# Shaping a nanobody against a mycobacterial nuclear transport factor 2 family protein

A tryptophan, its broad ring carried on a beta strand, is the landmark of a site built from strands, helices and loops. The target is a nuclear transport factor 2 family protein from Mycobacterium, possibly a single domain of it. All structures and binding effects here are model predictions, not experimental findings.

Target sequence: MSELLTDDMEFDLSDGNPDVPSIIGRDNVLDAVQTSVAGAKTVHQVHTPEFDLHGDEASVIWAVQERVVWDNGTSLTAFGHYHDRWVHVAGQWKISALRLTHLVMDFG

Starting nanobody (VHH): QVQLQESGGGLVQPGGSLRLSCAASGDISNAYILGWYRQSPGKQRELVATITGGRTTPHVYSVKGRFTISRENAKNAWYLQMNSLKPEDTGVYYCHAASIYLSSSWGQGTQVTVSS

Structure prediction before any mutation:
Amino acid sequence: MSELLTDDMEFDLSDGNPDVPSIIGRDNVLDAVQTSVAGAKTVHQVHTPEFDLHGDEASVIWAVQERVVWDNGTSLTAFGHYHDRWVHVAGQWKISALRLTHLVMDFG
Amino acid sequence: QVQLQESGGGLVQPGGSLRLSCAASGDISNAYILGWYRQSPGKQRELVATITGGRTTPHVYSVKGRFTISRENAKNAWYLQMNSLKPEDTGVYYCHAASIYLSSSWGQGTQVTVSS
Repeated sequence: MSELLTDDMEFDLSDGNPDVPSIIGRDNVLDAVQTSVAGAKTVHQVHTPEFDLHGDEASVIWAVQERVVWDNGTSLTAFGHYHDRWVHVAGQWKISALRLTHLVMDFG
Repeated sequence: QVQLQESGGGLVQPGGSLRLSCAASGDISNAYILGWYRQSPGKQRELVATITGGRTTPHVYSVKGRFTISRENAKNAWYLQMNSLKPEDTGVYYCHAASIYLSSSWGQGTQVTVSS
């Protein structure tokens, strides 16, 4: 997973948290995700990417369905999109930015 | 939903220190970001410092080296240690917590006044 991310990757969560700055840096992003789902069972399904390729950069939009069930019995089912920016660096494509947006969030 | 309450504000002389505490009503171990914001008179609320994962970040240049944010998950709390206080640090300080999936939570605010 970490080999697919740039060192200075940006994770934009402002759709759900408008007052919070983006998370900058691969290690920070991985730590934030792990923290948020610690102790949880998760399923993430991504579908039907739409690509817009321009030279050494690409924008990709994935439809996503998420299910998260935490140890305390609370849960989330959510539908939305991952908005990726990819860059071609040294013969490899890597994710340089990710924005998560949600259309529906159902908490149980 | 987690409820947050600040404490530790007050009146202090320039050069003094304060320690702000934020107490949460529930488990904060899954919060990916914990923070302190402040609102000075006549200004918009600004982000002062955050903990993201296990890393801390000062967000206001003038507080770098003077303010330290820390967390204590066992007590569902985090702190802002403010040293070498200046009159420009005067304002209402708010604590904040968010996870990737949940709406953010805000405290009610605690007044910090730096004055001779």

Numbering is sequential along each chain, with no antibody scheme. Every replacement is in the binder, and each variant is compared with the template, the best design so far.

## Arginine 55 to leucine, isoleucine 100 to lysine

What happens when CDR2 loses a charge and CDR3 gains one?

Result: The pair is computed to be unfavorable, and the template stays. Binder Arg55 forms a salt bridge with target Asp31, while binder Ile100 rests against target Leu13, Val33 and Ser36. The variant has no reliable pose. Losing the bridge or burying a charge could each be responsible.

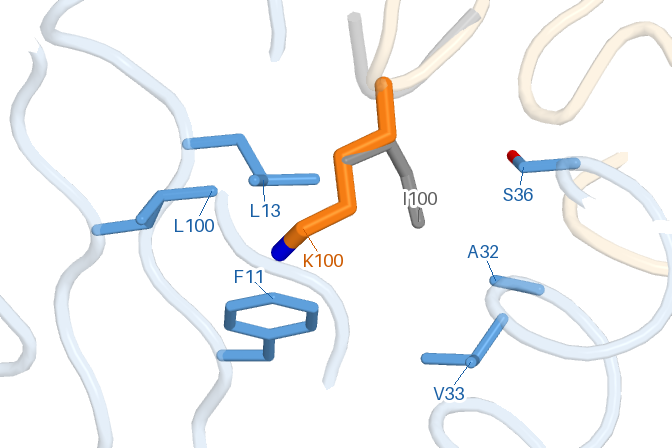
Isoleucine 100 to lysine, laid onto the template's pose near target Phe11, Leu13, Val33 and Ser36, with the old side chain gray, the new one orange and target residues blue. In every panel, a dashed line is a polar contact in that particular model; the text counts only contacts that most of the models share.

## Serine 103 to proline

How does a rigid ring fare in CDR3?

Result: It is computed to be neutral and is not adopted. Serine only grazes target Asn17, whereas proline lies against target Phe107. Binder Thr52 meanwhile loses target Ile23, perhaps offsetting that contact.

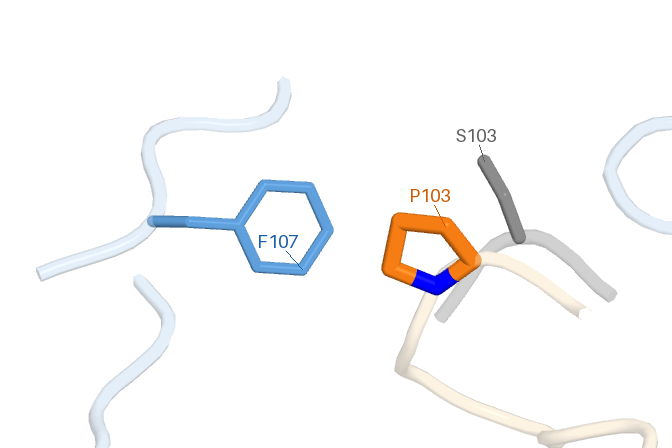
Serine 103 to proline, beside target Phe107.

## Proline 58 to asparagine, serine 103 to proline

What if the CDR3 proline comes with the removal of one from CDR2?

Result: This combination is computed to be favorable and becomes the template. Since Pro103 alone makes no difference, Asn58 probably contributes, alone or through the pairing. The contacts do not explain how: neither residue at 58 steadily touches the target, binder Pro103 just brushes target Asn17 and Phe107, and contacts elsewhere are lost.

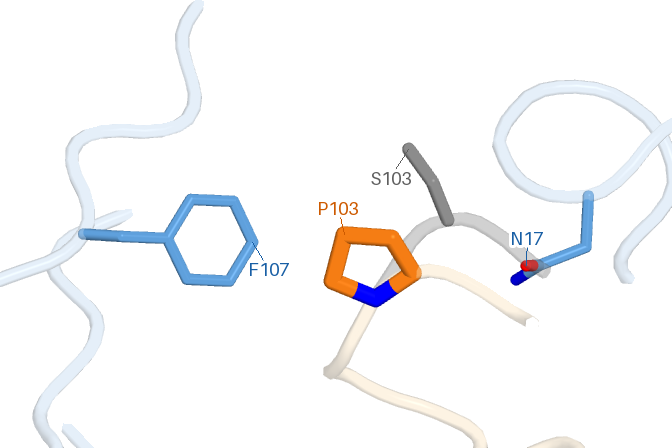
Serine 103 to proline, with target Asn17 and Phe107.

## Leucine 102 to glutamine

What does a polar side chain do at this CDR3 position?

Result: The effect is computed to be neutral, so leucine stays. Both residues lean on target Phe107, suggesting that glutamine's carbon stem can stand in for leucine.

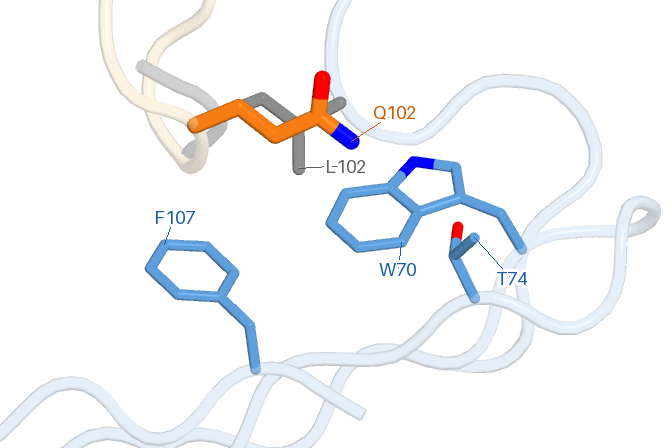
Leucine 102 to glutamine, near target Trp70, Thr74 and Phe107.

## Glycine 53 to serine

How does a small hydroxyl side chain affect CDR2?

Result: Serine is computed to be favorable and joins the template. Glycine scarcely reaches target Asp31 and Thr35, but serine hydrogen-bonds to both and nestles against Thr35. Binder Tyr37 also regains a bond to the target Asp19 backbone. The hydroxyl seems well matched to this polar helix face.

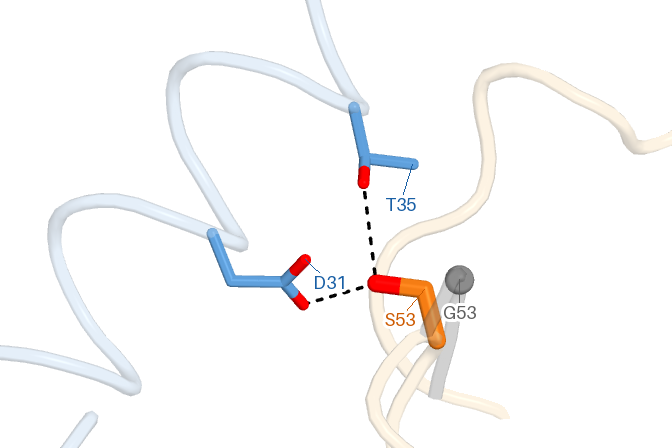
Glycine 53 to serine, with target Asp31 and Thr35.

## Asparagine 30 to glutamate, glycine 54 to lysine

What follows from long, charged residues in CDR1 and CDR2?

Result: Together they are computed to be unfavorable and are dropped. Binder Asn30 hydrogen-bonds to the backbone of target Thr35, Ser36 and Ala38. Glutamate, lacking the amide's donor group, hardly makes contact. Binder Gly54's backbone bond to target Asp31 also disappears, and the pose shifts. Either replacement could be the cause.

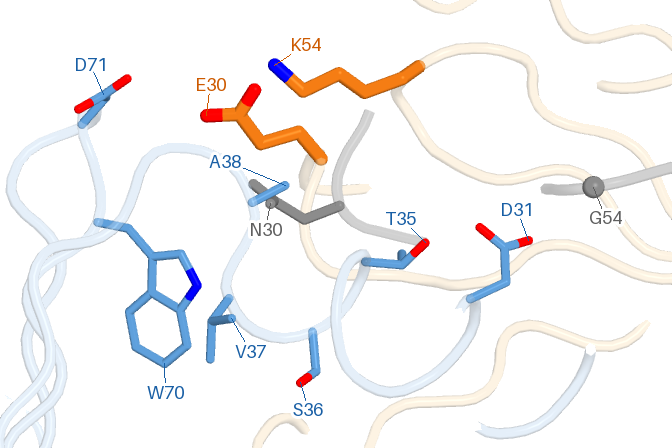
Asparagine 30 to glutamate and glycine 54 to lysine, near target Asp31, Thr35, Ser36 and Ala38.

## Tyrosine 32 to valine, alanine 98 to tryptophan

What if bulk moves from CDR1 to CDR3?

Result: The exchange is computed to be neutral, leaving the template unchanged. Valine gives up tyrosine's contacts with target Leu13 and Ile23 but stays on the helix at Ala32 and Thr35. Tryptophan reaches much farther than alanine, covering target Leu13 and Val20 and hydrogen-bonding to Asn17. One replacement may compensate for the other.

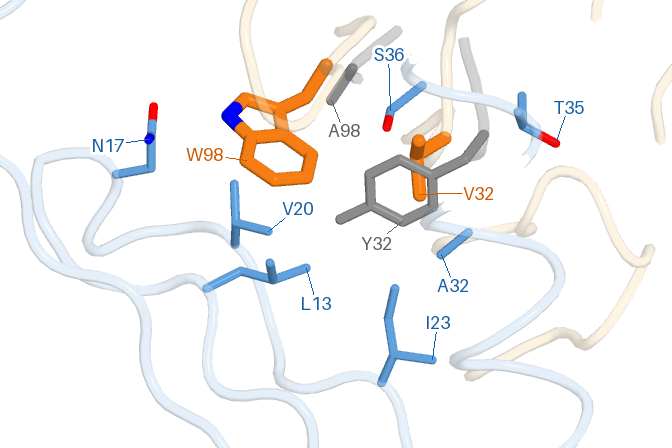
Tyrosine 32 to valine and alanine 98 to tryptophan, among target Leu13, Asn17, Val20, Ile23 and Ala32.

## Tyrosine 101 to phenylalanine

How much does this CDR3 hydroxyl matter?

Result: Removing it is computed to be neutral, and tyrosine is retained. The hydrogen bond to target Glu66 goes, while the ring still sits against target Ser36, Val37, Trp70 and Leu76. In this template, the ring appears to do most of the work.

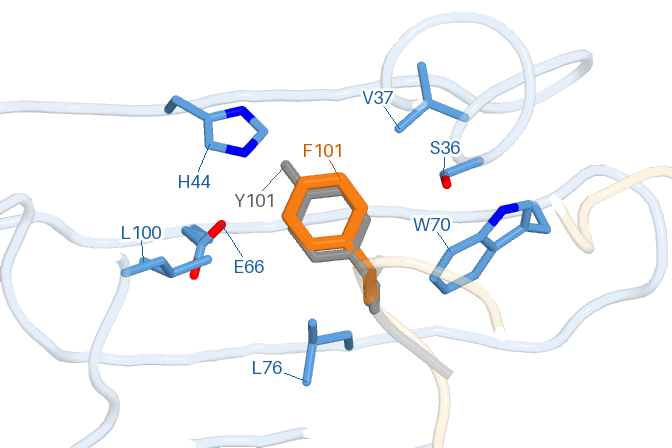
Tyrosine 101 to phenylalanine, among target Val37, Glu66, Trp70 and Leu76.

## Tyrosine 101 to aspartate, proline 103 to alanine

How does CDR3 respond to smaller residues, one of them acidic?

Result: The variant is computed to be strongly unfavorable and is discarded. No dependable pose emerges. Aspartate would put a negative charge near target Glu66 in a largely nonpolar pocket, a likely cost, though removing proline from target Phe107 may contribute.

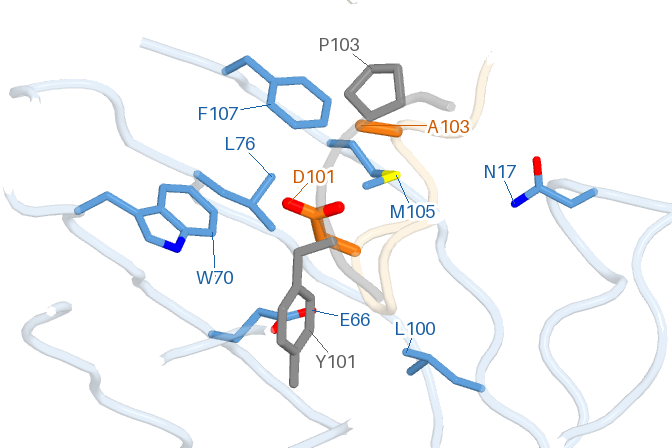
Tyrosine 101 to aspartate and proline 103 to alanine, near target Glu66, Trp70, Leu76 and Phe107.

## Tyrosine 32 to phenylalanine, glycine 54 to alanine

What comes of removing a CDR1 hydroxyl and adding a CDR2 methyl?

Result: The pair is computed to be favorable, and both carry forward. Phenylalanine keeps tyrosine's contacts with target Leu13, Ile23, Ala32 and Thr35. Alanine only skims target Asp31, without glycine's backbone bond. The contacts show no clear gain; a better nonpolar match or a stiffer loop might explain it.

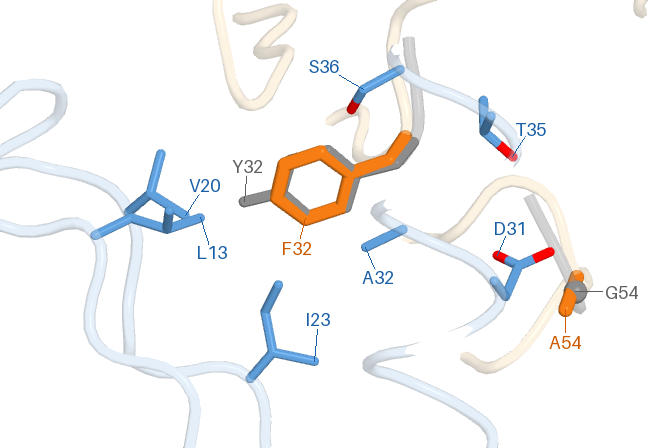
Tyrosine 32 to phenylalanine and glycine 54 to alanine, with target Leu13, Ile23, Asp31 and Ala32.

## Alanine 98 to threonine, tyrosine 101 to phenylalanine

What if CDR3 gains a hydroxyl at one position and loses one at another?

Result: This is computed to be strongly unfavorable, and neither is kept. Threonine presses on target Val20, which alanine barely reaches, and neighboring binder Ser99 loses its backbone bond to target Asn17. Phenylalanine holds the pocket but forfeits bonds to target Glu66 and, in this template, His44. Its earlier neutrality casts suspicion on threonine, although the tyrosine hydroxyl may now matter more.

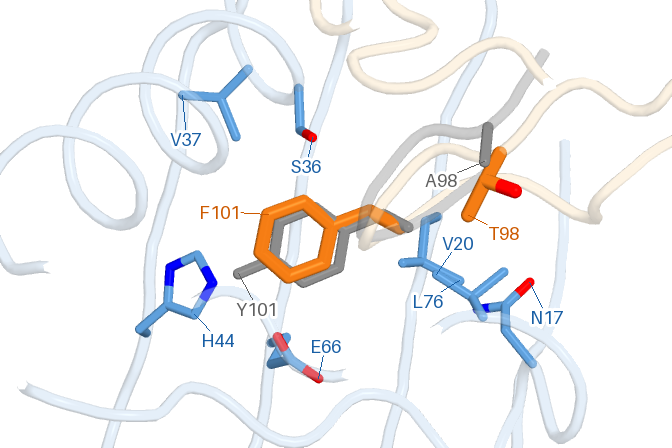
Alanine 98 to threonine and tyrosine 101 to phenylalanine, with target Asn17, Val20, His44 and Glu66.

## Tyrosine 101 to asparagine, leucine 102 to valine

How do shorter side chains fare at these CDR3 neighbors?

Result: They are computed to be strongly unfavorable, so the template stands. Tyrosine fills the pocket and leucine covers target Trp70 and Phe107, whereas the variant finds no convincing pose. Lost nonpolar surface is a plausible cause.

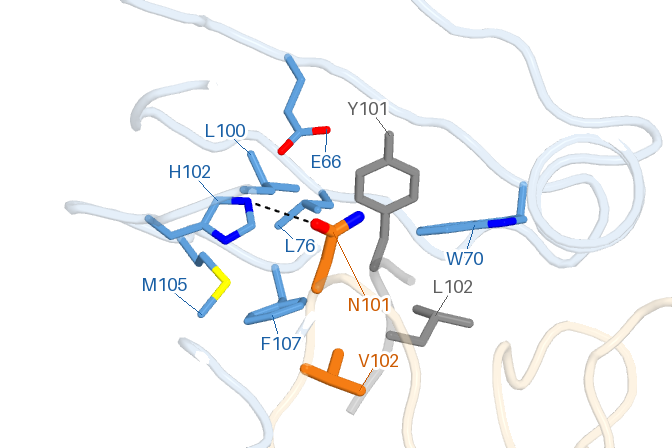
Tyrosine 101 to asparagine and leucine 102 to valine, near target Glu66, Trp70, Leu76 and Phe107.

## Phenylalanine 32 to isoleucine, serine 99 to methionine

What do flexible or branched nonpolar residues do in CDR1 and CDR3?

Result: The two together are computed to be favorable and enter the template. Isoleucine keeps the ring's partners and adds target Ser36, while binder Ile33 gains target Leu13 and Ile23. Methionine gives up serine's bond to target Ser36 but preserves the backbone bond to Asn17. Closer CDR1 packing may explain the gain, though neither replacement is tested alone.

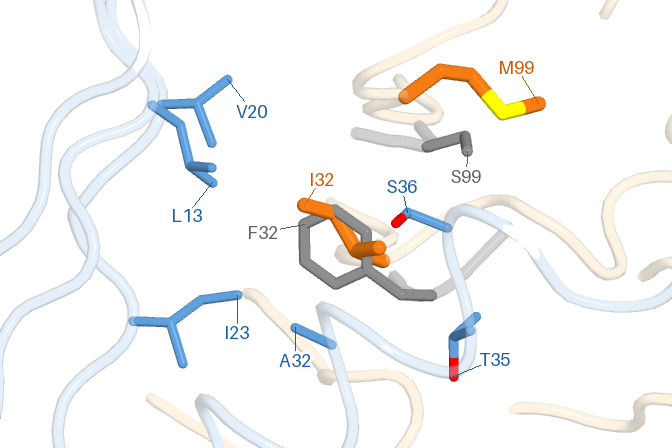
Phenylalanine 32 to isoleucine and serine 99 to methionine, with target Leu13, Ile23, Ala32 and Ser36.

## Serine 29 to threonine, tyrosine 101 to asparagine

What happens with an extra methyl in CDR1 and an amide in CDR3?

Result: The outcome is computed to be strongly unfavorable, and both are set aside. Either residue at 29 merely brushes target Thr35. Asparagine touches only target Leu76, abandoning tyrosine's extensive packing and its bonds to target His44 and Glu66. The emptied pocket is the likelier cause.

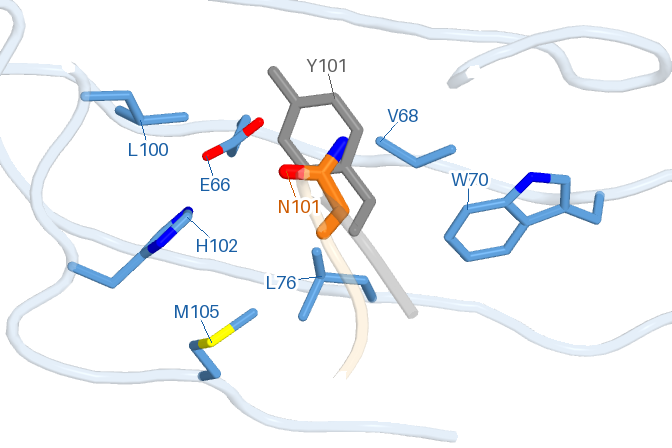
Tyrosine 101 to asparagine, among target Glu66, Trp70, Leu76, Leu100 and His102.

## Isoleucine 32 to leucine, serine 104 to isoleucine

How do a shifted branch in CDR1 and a nonpolar residue in CDR3 combine?

Result: The combination is computed to be strongly unfavorable and goes no further. Leucine reaches target Phe11 but leaves Ile23, Thr35 and Ser36. Isoleucine touches target Asn17 and Pro18 but cannot supply serine's hydrogen bond to Asn17. Binder Asn30 and Ser53 also lose bonds, though Ser53 gains another. The penalty cannot be assigned to either replacement.

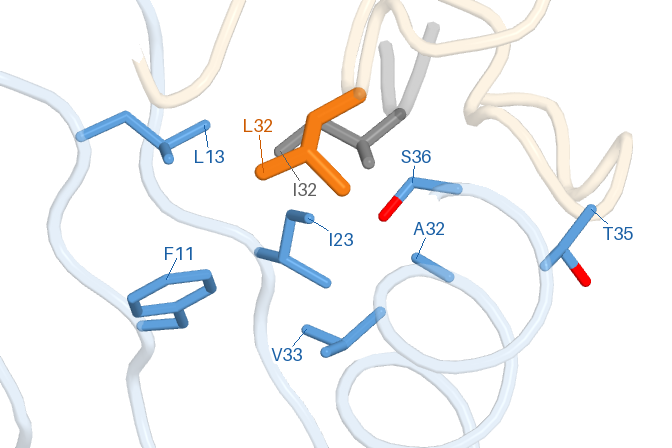
Isoleucine 32 to leucine, with target Phe11, Leu13, Ile23, Thr35 and Ser36.

## Methionine 99 to glutamine, leucine 102 to threonine

What is the effect of making CDR3 more polar?

Result: This pair is computed to be strongly unfavorable, and the template holds. Glutamine keeps the backbone bond to target Asn17. Threonine touches target Phe107 in place of leucine's Trp70, and binder Asn30 loses its bonds to the target backbone. Since glutamine is tolerated at 102, threonine's short, branched shape may matter more than its polarity, but the replacement at 99 could also be responsible.

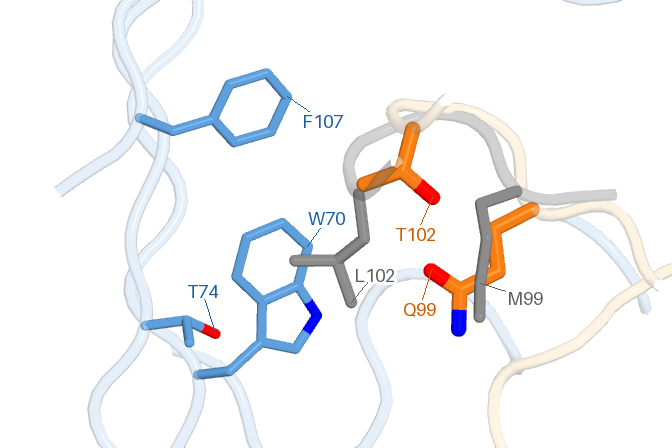
Methionine 99 to glutamine and leucine 102 to threonine, near target Trp70, Thr74 and Phe107.

## Alanine 31 to phenylalanine

What does a large ring do at this CDR1 position?

Result: Phenylalanine is computed to be strongly unfavorable, so alanine stays. Both hardly touch target Thr35. Elsewhere, despite some new contacts, binder Ile33 loses target Leu13 and binder Tyr101 loses target Ser36 and Val37. The ring may disturb how the loops sit.

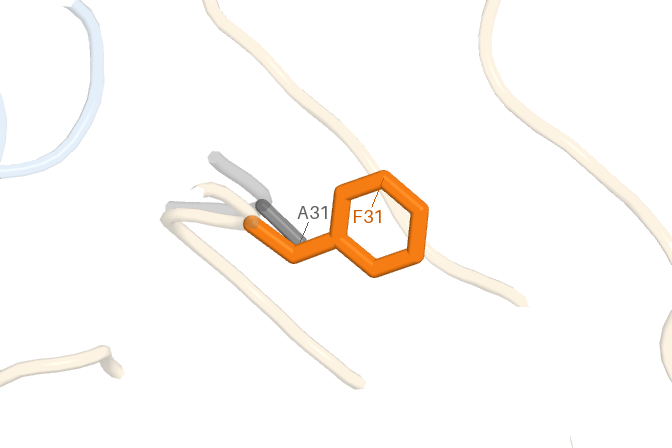
Alanine 31 to phenylalanine, with no target residue close enough to be drawn.

## The final design

The best design is the template established by phenylalanine 32 to isoleucine with serine 99 to methionine. It differs from the start by Ile32, Ser53, Ala54, Asn58, Met99 and Pro103. Its predicted interface is confident, and it is computed to be far more favorable than the starting nanobody.

Final sequence: QVQLQESGGGLVQPGGSLRLSCAASGDISNAIILGWYRQSPGKQRELVATITSARTTNHVYSVKGRFTISRENAKNAWYLQMNSLKPEDTGVYYCHAAMIYLPSSWGQGTQVTVSS

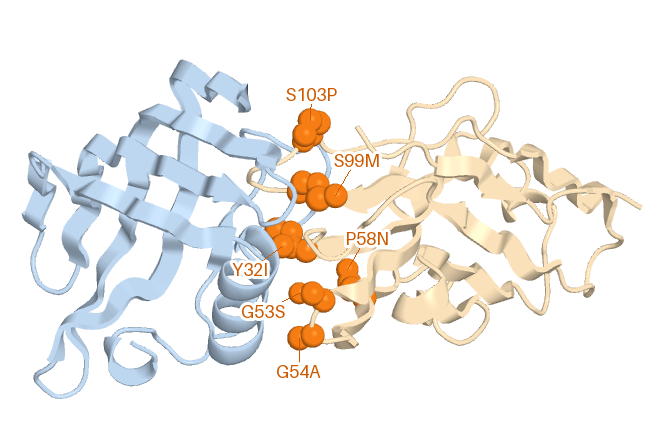
The final complex, with the target pale blue, the binder pale orange and side chains that differ from the start as orange spheres.

## What this target wants

The predictions favor an aromatic ring at binder position 101, filling the pocket of target Val37, Trp70 and Leu76. Tyrosine is the safest choice and also bonds to target His44 and Glu66. Nearby, the favored design places binder Ile100 against target Phe11 and Ser36, Leu102 against Trp70, and Pro103 against Phe107.

Target Leu13, Val20 and Ile23 suit nonpolar partners, supplied by binder Ile32 and Ile33. The polar surfaces suit short hydrogen-bonding groups: binder Ser53 for target Asp31 and Thr35, binder Asn30 for the backbone of target Thr35 and Ala38, and binder Ser104 and the backbone of 99 for target Asn17.

The predictions argue against small polar residues at binder position 101 and a bulky ring at 31. With less certainty, because they are tested only in pairs, they also discourage charges at 30, 54 and 100, leucine at 32, threonine at 98, short branched residues at 102 and the loss of serine at 104.